Interviewer: The target is the ferric uptake regulation protein: MREKEAHQRLIDCGVRPSIQRLAIMEYLLTHFTHPTVEDVYQSLCDRIPKLSRTTVYNTLRLFSEHHVAQMITIDDHHVCYDGNTEPHVHFFCKRCGKVTDLFQERAPRMDVQRILDDGSLVDDVQLYYKGVCAECRSKVEN

The starting nanobody, numbered sequentially rather than by an antibody scheme, is: DVQLQASGGGSVQAGGSLRLSCVASQNVSNFFLLGWYRQVPGSQRERVALIIYKYTDYAGSVEGRFTISRDNAKNSIYLQMNNLKPEDSAVYYCRAEDRRPYWGQGTQVTVSS

Co-folded model of the target and the binder:
């Protein structure tokens, strides 16, 4: 039931649905490319009414605040978003700039919603691997 | 492959009503975005109405007069057009989208003054 998947995600996280919010959520649920605000806007602007870059930015910020999606901030110049909110590792290739996911056996286990010894609540955990991806390594070796 | 069959067009006097239907070759709940577009010869297709789940949006020129709906049991999308105006004359296309768009073949609506 693809029509309900985006809607259910917003409802479960306490975000009031709208056409724009549903479209952005669906994009994140169907594109695991770690899109930026511009990527999302360019994909949707011709199909979704009343969509501006500001609307996309505000929506993605809202999604991050409500844990609908996660904001990936590898450095000052690259902010992207991931609709998969299960804790996992993001690999950043220094050569091509590609961001990829590492799951389960390829990544350490991460605890979210953990309370530390001093009573602090861990609300978010982001772990990044940085290096050279297999594709870029094969090009260098050749 | 997805096939969409549009029907229900015709000729009507201004102020009249028509109901367009679009039957899909699979369950319409499989698509994220459903809609109706229209095109006048020599112009680009314009969005008339869209529906995502139970949420709808309409072009300003048709708001309050047109209603998009769907019936998942009949694999169908509808456009109820009331208080029709001559400027509503066009070929109307249904559209369904998952990862790519699928278009119906169009149905002609002609509104005479």
């Amino acid at each position: 039931m693809r029509e309900k998947e985006a809607h259910q995600r917003l409802i479960d996280c306490g975000v009031r649905p709208s056409i724009q919010r549903l479209a952005i959520m669906e994009y994140l649920l169907t594109h695991f490319t770690h899109p930026t605000v511009e990527d999302v806007y360019q994909s949707l602007c011709d199909r979704i009414p009343k969509l501006s870059r500001t609307t996309v930015y505000n929506t993605l910020r809202l999604f991050s605040e409500h844990h609908v999606a996660q904001m990936i901030t590898i450095d000052d110049h690259h902010v992207c978003y991931d609709g998969n909110t299960e804790p996992h590792v993001h690999f950043f290739c220094k050569r091509c700039g590609k961001v990829t996911d590492l799951f389960q056996e390829r990544a350490p286990r991460m605890d979210v919603q953990r309370i530390l010894d001093d009573g602090s609540l861990v609300d978010d955990v982001q772990l990044y691997y940085k290096g050279v991806c297999a594709e870029c390594r094969s090009k260098v070796e050749n | 492959d997805v096939q969409l069959q549009a029907s229900g067009g015709g000729s009507v006097q201004a102020g009249g009503s028509l109901r367009l239907s679009c039957v899909a070759s699979q369950n319409v709940s499989n698509f994220f975005l459903l809609g109706w577009y229209r095109q006048v010869p020599g112009s680009q297709r314009e969005r008339v109405a869209l529906i995502i789940y139970k949420y709808t949006d309409y072009a300003g020129s048709v708001e309050g007069r047109f209603t998009i709906s769907r019936d998942n049991a009949k694999n169908s999308i509808y456009l109820q057009m009331n208080n029709l105006k001559p400027e509503d004359s066009a070929v109307y296309y249904c559209r369904a989208e998952d990862r790519r768009p699928y278009w119906g073949q169009g149905t002609q609506v002609t509104v005479s003054s």

All structures and binding changes here are computed, not measured.

The first trial combines F32Y, L33V, Y55F and D57E. What do they do to binding?

Designer: In CDR1, F32 packs against target L22, A23 and E26, while L33 grazes I48. In CDR2, Y55 hydrogen-bonds to target H7 and touches P17, I19 and L22, while D57 forms a salt bridge with K50. Predicted binding weakens sharply. No reliable pose emerges, so the cause is unclear.

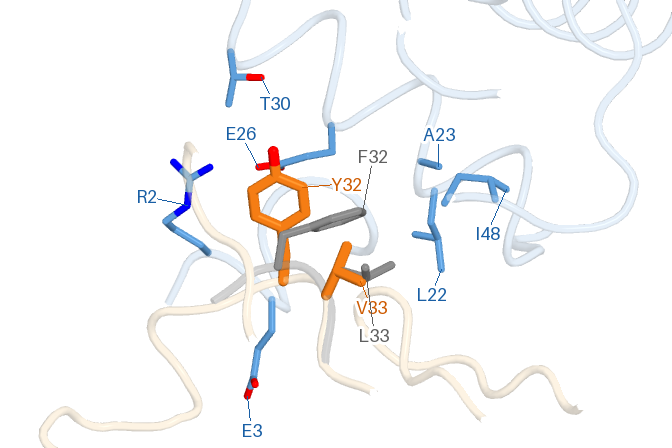
F32Y and L33V overlaid on the earlier pose near target L22, A23, E26 and I48, with old side chains gray, new ones orange and target residues blue. Each close-up shows one of several predicted models, with close polar atoms joined by dashes; some don't hold up in repeat predictions, and the text doesn't count them.

Interviewer: True or false: N30W, L33W, Y55M and D57E would boost affinity.

Designer: N30, in CDR1, only brushes target R2; the others start as before. False: predicted affinity plunges, with no dependable pose. Two bulky tryptophans may crowd the interface, but neither is tested alone.

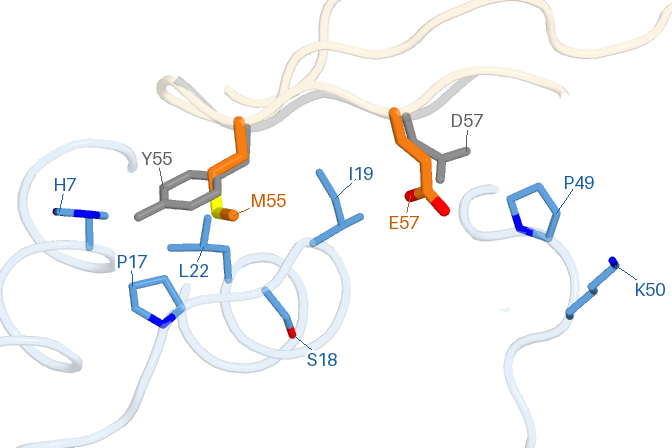
Y55M and D57E beside target H7, I19 and K50.

Interviewer: Would Y55L alone beat the working design?

Designer: That replaces the tyrosine bonded to target H7. Probably not; it is predicted to fall short. Leucine packs against target P17, S18, I19 and L22 but loses H7. Binder S29 and D57 lose their links to target E3 and K50, and binder R95 approaches target R47. Lost contacts and repelling positive charges could both contribute.

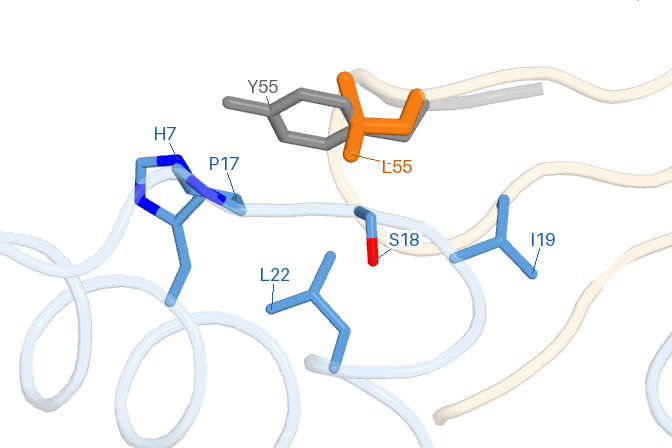
Y55L among target H7, P17, S18, I19 and L22.

Interviewer: Would S29R, F32V, Y55I and T56L hurt the grip?

Designer: S29, in CDR1, rests against target M1 and E3, F32 and Y55 flank L22, and T56 skims I19. Yes, the modelled grip is far weaker, and the binder cannot be placed reliably. Losing two aromatic rings may contribute.

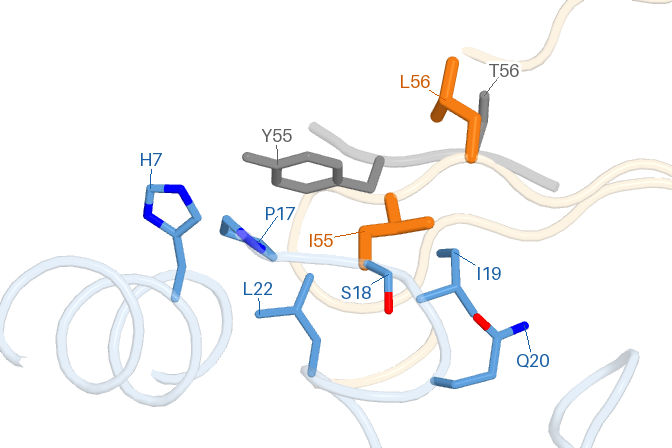
Y55I and T56L overlaid on the earlier pose near target H7, P17, I19 and L22.

Interviewer: Would L50I, Y55L, Y58A and R95H count as affinity maturation?

Designer: In CDR2, L50 touches target I19 and P49, Y55 holds H7, and Y58 has no steady partner. R95, in CDR3, grazes target R47. Yes, predicted affinity rises, and this becomes the working design. I50 keeps only P49, L55 covers target P17, S18, I19 and L22, and A58 and H95 make no lasting contact. Since Y55L alone loses ground, its companions evidently matter. Mostly neutral histidine may relieve repulsion from target R47, though no variant isolates that.

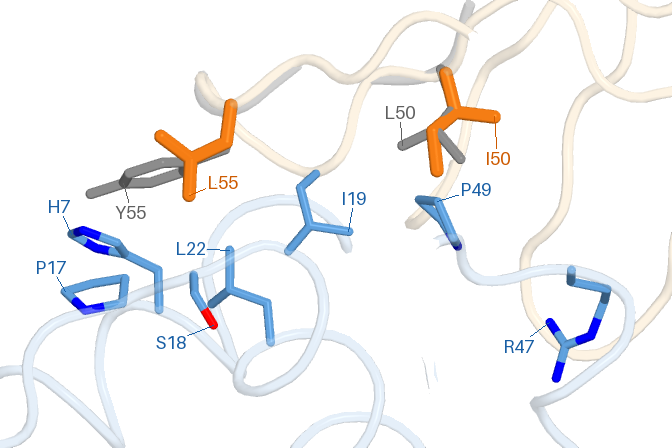
Y55L and L50I beside target P17, I19, L22 and P49.

Interviewer: With D98S and R99P, does it bind less or more avidly?

Designer: Both lie in CDR3, where D98 has no steady partner and R99 leans on target T30. More avidly, by prediction, so both carry forward. S98 brushes target R2, P99 gives up T30, and framework R70 gains packing against target E3. Proline may stiffen the loop helpfully, but the two swaps share the credit.

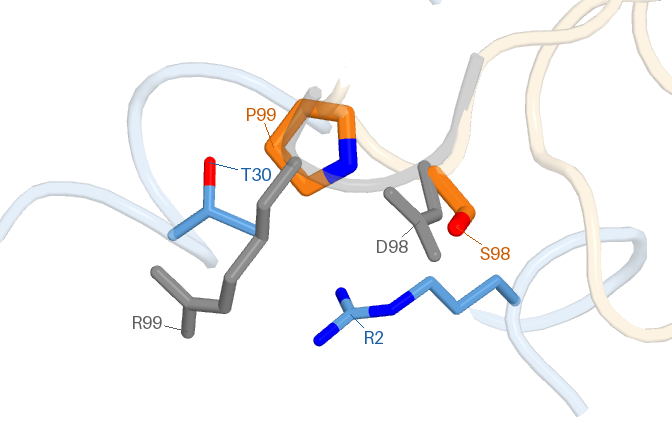
R99P and D98S near target R2 and T30.

Interviewer: What do L33E and I50L do to binding?

Designer: L33 grazes target I48, and I50 sits against P49. Computed binding weakens greatly. The binder adopts a different pose, with E33 forming a salt bridge to target R16 and L50 lacking steady contact. The new charge may favor a poorer arrangement.

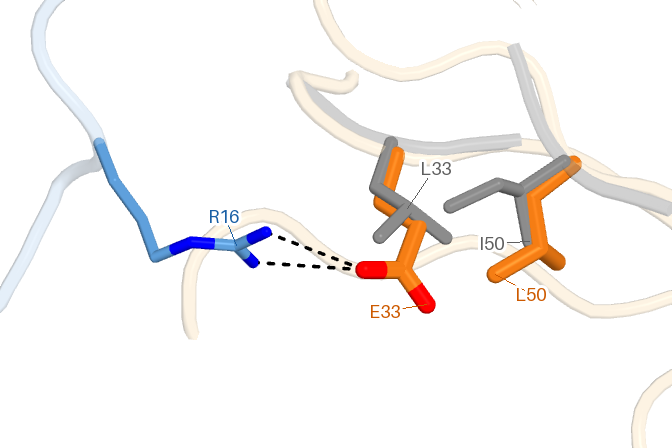
I50L and L33E with target R16, the old binder overlaid on the new pose.

Interviewer: True or false: R100G would boost affinity.

Designer: R100, in CDR3, has no steady target contact. True, predicted affinity goes up, and the swap joins the working design. Glycine makes no contact either, but binder S98 now packs against and hydrogen-bonds to target E26. Glycine's backbone freedom may let the loop bring that serine into reach.

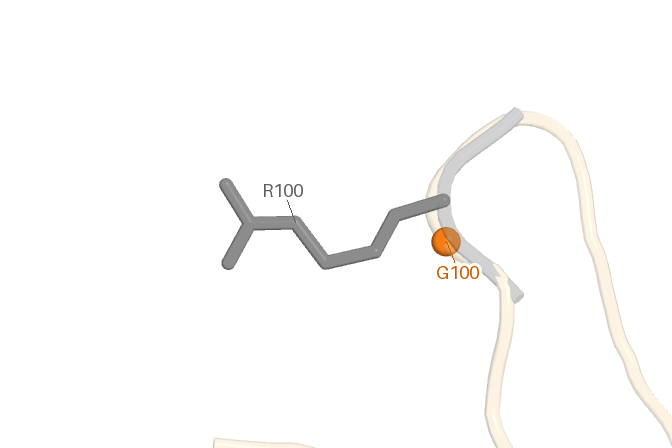
R100G, with no target residue close enough to draw.

Interviewer: Would S29P, F32L, L33M and I50P beat the working design?

Designer: S29 now makes backbone hydrogen bonds with target R2 and E3. F32 still covers target L22, A23 and E26, L33 skims I48, and I50 touches P49. Probably not; the prediction falls far short, without a credible pose. Proline lacks a backbone NH and might disrupt the pairing at 29, though any of these could contribute.

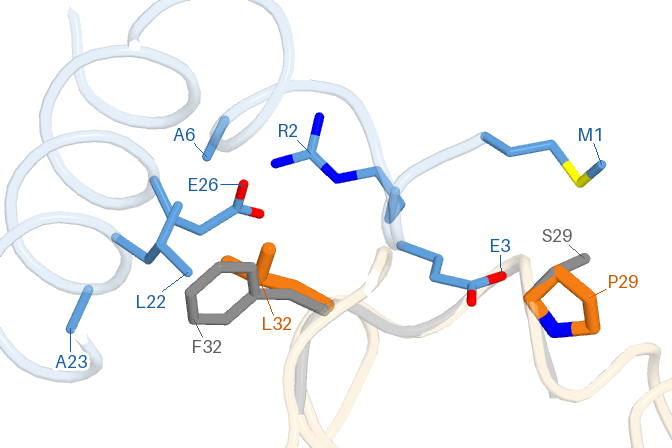
F32L and S29P overlaid on the earlier pose near target R2, E3, L22 and E26.

Interviewer: Would Y53Q hurt the grip?

Designer: Y53, in CDR2, lies against E3, K4 and H7 on the target's first helix. Yes, severely in the prediction, which finds no trustworthy pose. Glutamine presumably cannot replace the broad ring spanning those residues.

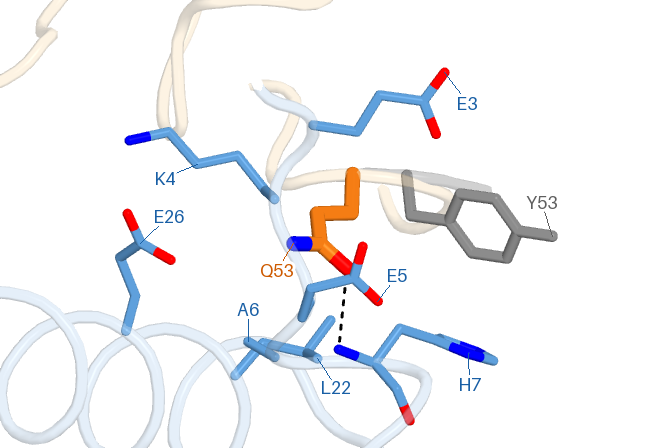
Y53Q beside target E3, K4 and H7.

Interviewer: Would L55M mature affinity?

Designer: L55 touches target P17, S18, I19 and L22. No, predicted affinity stays about flat, so leucine remains. Methionine keeps all but L22, while binder I52 loses target I19 and binder D57 loses its bridge to target K50. Another hydrophobic chain seems tolerable, though the contacts don't explain why these losses cost so little.

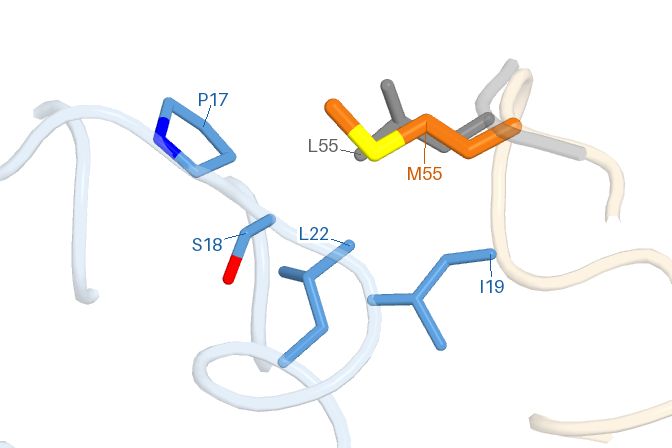
L55M among target P17, S18, I19 and L22.

Interviewer: With F32S and L33V, less or more avidly?

Designer: F32 rests on the target helix carrying L22, A23 and E26, while L33 brushes I48. Far less avidly, as modelled, and no pose is dependable. Small, polar serine probably leaves that surface uncovered, although L33V may share the blame.

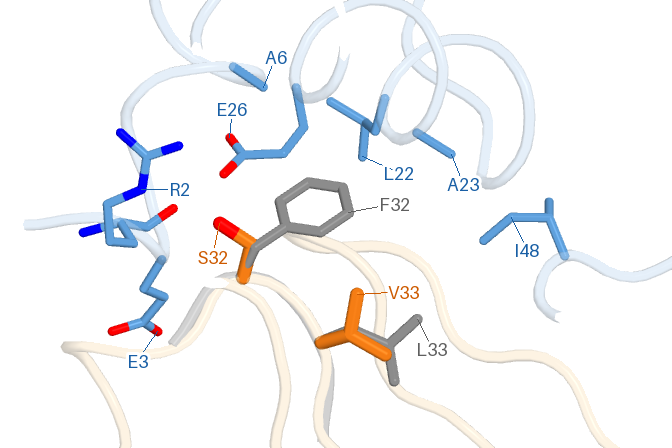
F32S and L33V overlaid on the earlier pose near target L22, A23, E26 and I48.

Interviewer: What does S29Y do to binding?

Designer: S29 pairs its backbone with target R2 and E3. Predicted binding drops steeply. Tyrosine touches only target M1. Binder F32 gains contact with target E3, but R70 loses its packing there and N72 its hydrogen bond, while S98 loses packing on target E26. The ring seems too bulky for the close backbone approach.

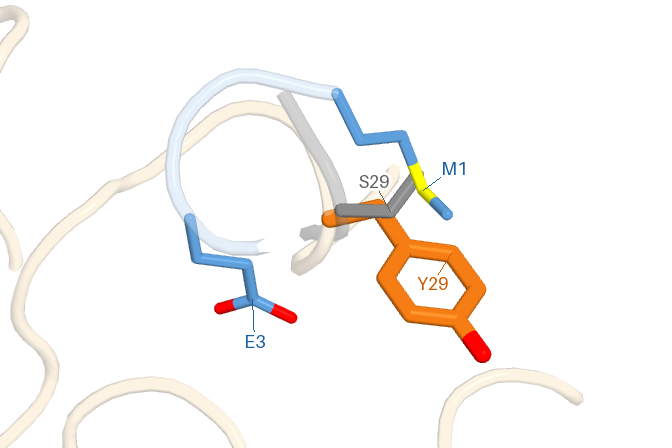
S29Y beside target M1 and E3.

Interviewer: True or false: N30D, F31L, I50E and Y53Q would boost affinity.

Designer: In CDR1, N30 skims target M1 and R2, and F31 skims R2 and E3. I50 touches target P49, and Y53 spans E3, K4 and H7. False; computed affinity falls heavily, with no reliable placement. Y53Q does that alone, so we learn little about the others.

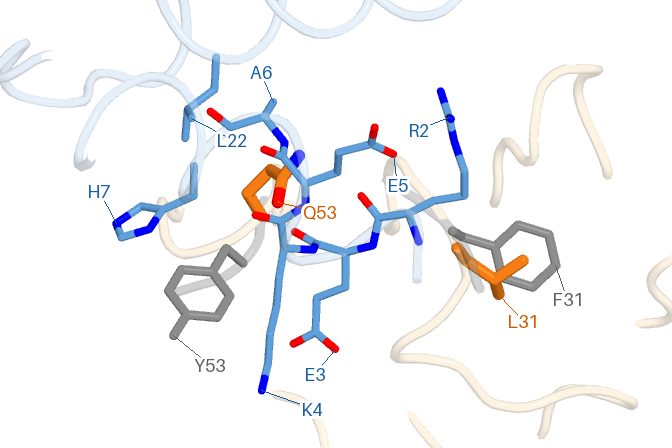
Y53Q and F31L overlaid on the earlier pose near target R2, E3, K4 and H7.

Interviewer: Would P99V beat the working design?

Designer: P99 just grazes target R2. Probably not; it is expected to fall short. Valine finds no steady partner, and binder S98 loses both its bond and its packing with target E26. Proline's constrained backbone probably helps position its neighbor.

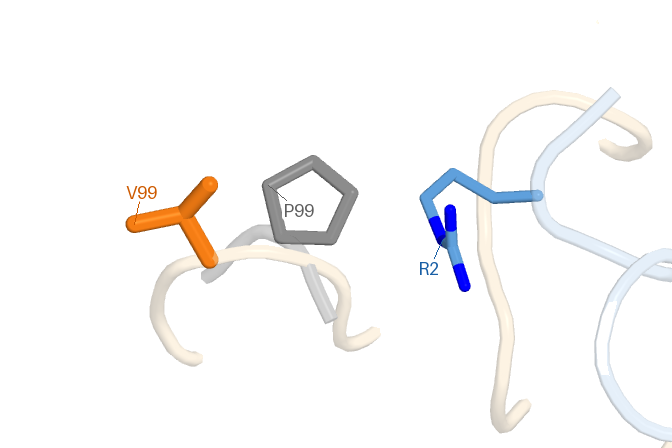
P99V near target R2.

Interviewer: Would I50L and K54E hurt the grip?

Designer: I50 touches target P49, while K54, in CDR2, has no steady contact. Yes, predicted binding weakens. L50 adds target I19, E54 stays unpartnered, and the binder's framework R47 hydrogen-bonds to the backbone of target R47. Binder S98 loses packing on target E26, but these mixed changes don't clearly explain the decline.

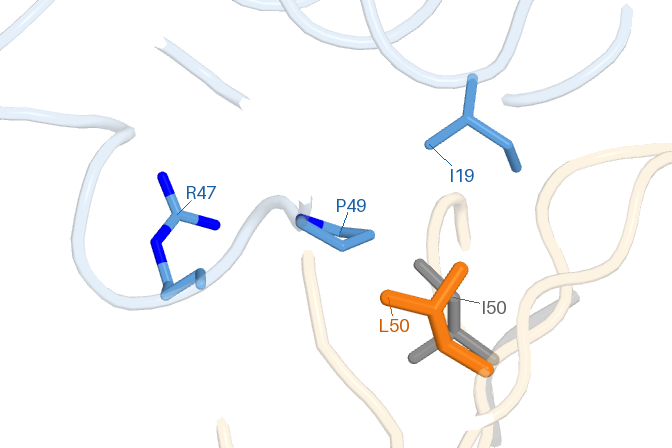
I50L beside target I19, R47 and P49.

Interviewer: Which design comes out best?

Designer: The one carrying L50I, Y55L, Y58A, R95H, D98S, R99P and R100G. It has a confidently modelled interface and is predicted to bind far better than the start: DVQLQASGGGSVQAGGSLRLSCVASQNVSNFFLLGWYRQVPGSQRERVAIIIYKLTDAAGSVEGRFTISRDNAKNSIYLQMNNLKPEDSAVYYCHAESPGPYWGQGTQVTVSS

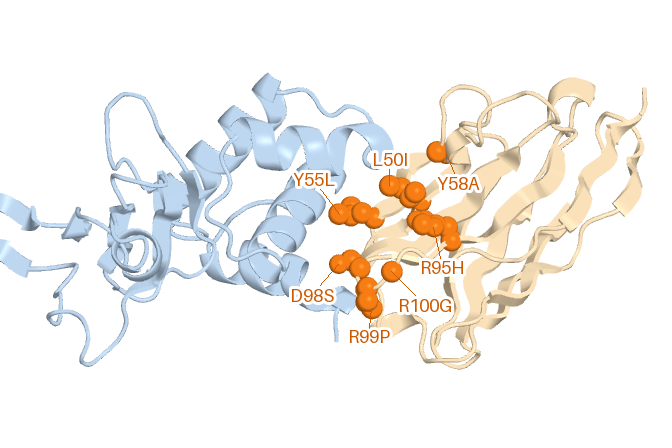
The final complex, target pale blue and binder pale orange, with side chains that differ from the start as orange spheres.

Interviewer: What does this target want from a binder?

Designer: The predictions favor a small serine at 29, pairing with the target's R2 and E3 backbone, while binder R70 and N72 hold E3. They favor aromatic Y53 against the target's first helix and probably F32 against L22, A23 and E26, though 32 is never changed alone. Hydrophobic I52 and leucine or methionine at 55 suit the patch around target I19 and L22, with I50 on P49. The preferred design also keeps salt bridges from binder D57 to target K50 and from binder E97 to target R47.

In CDR3, they favor S98 bonding to target E26, apparently supported by P99 and G100. They argue against bulk at 29, glutamine at 53 and valine at 99, and more tentatively against a charge at 33 or arginine at 95 facing target R47.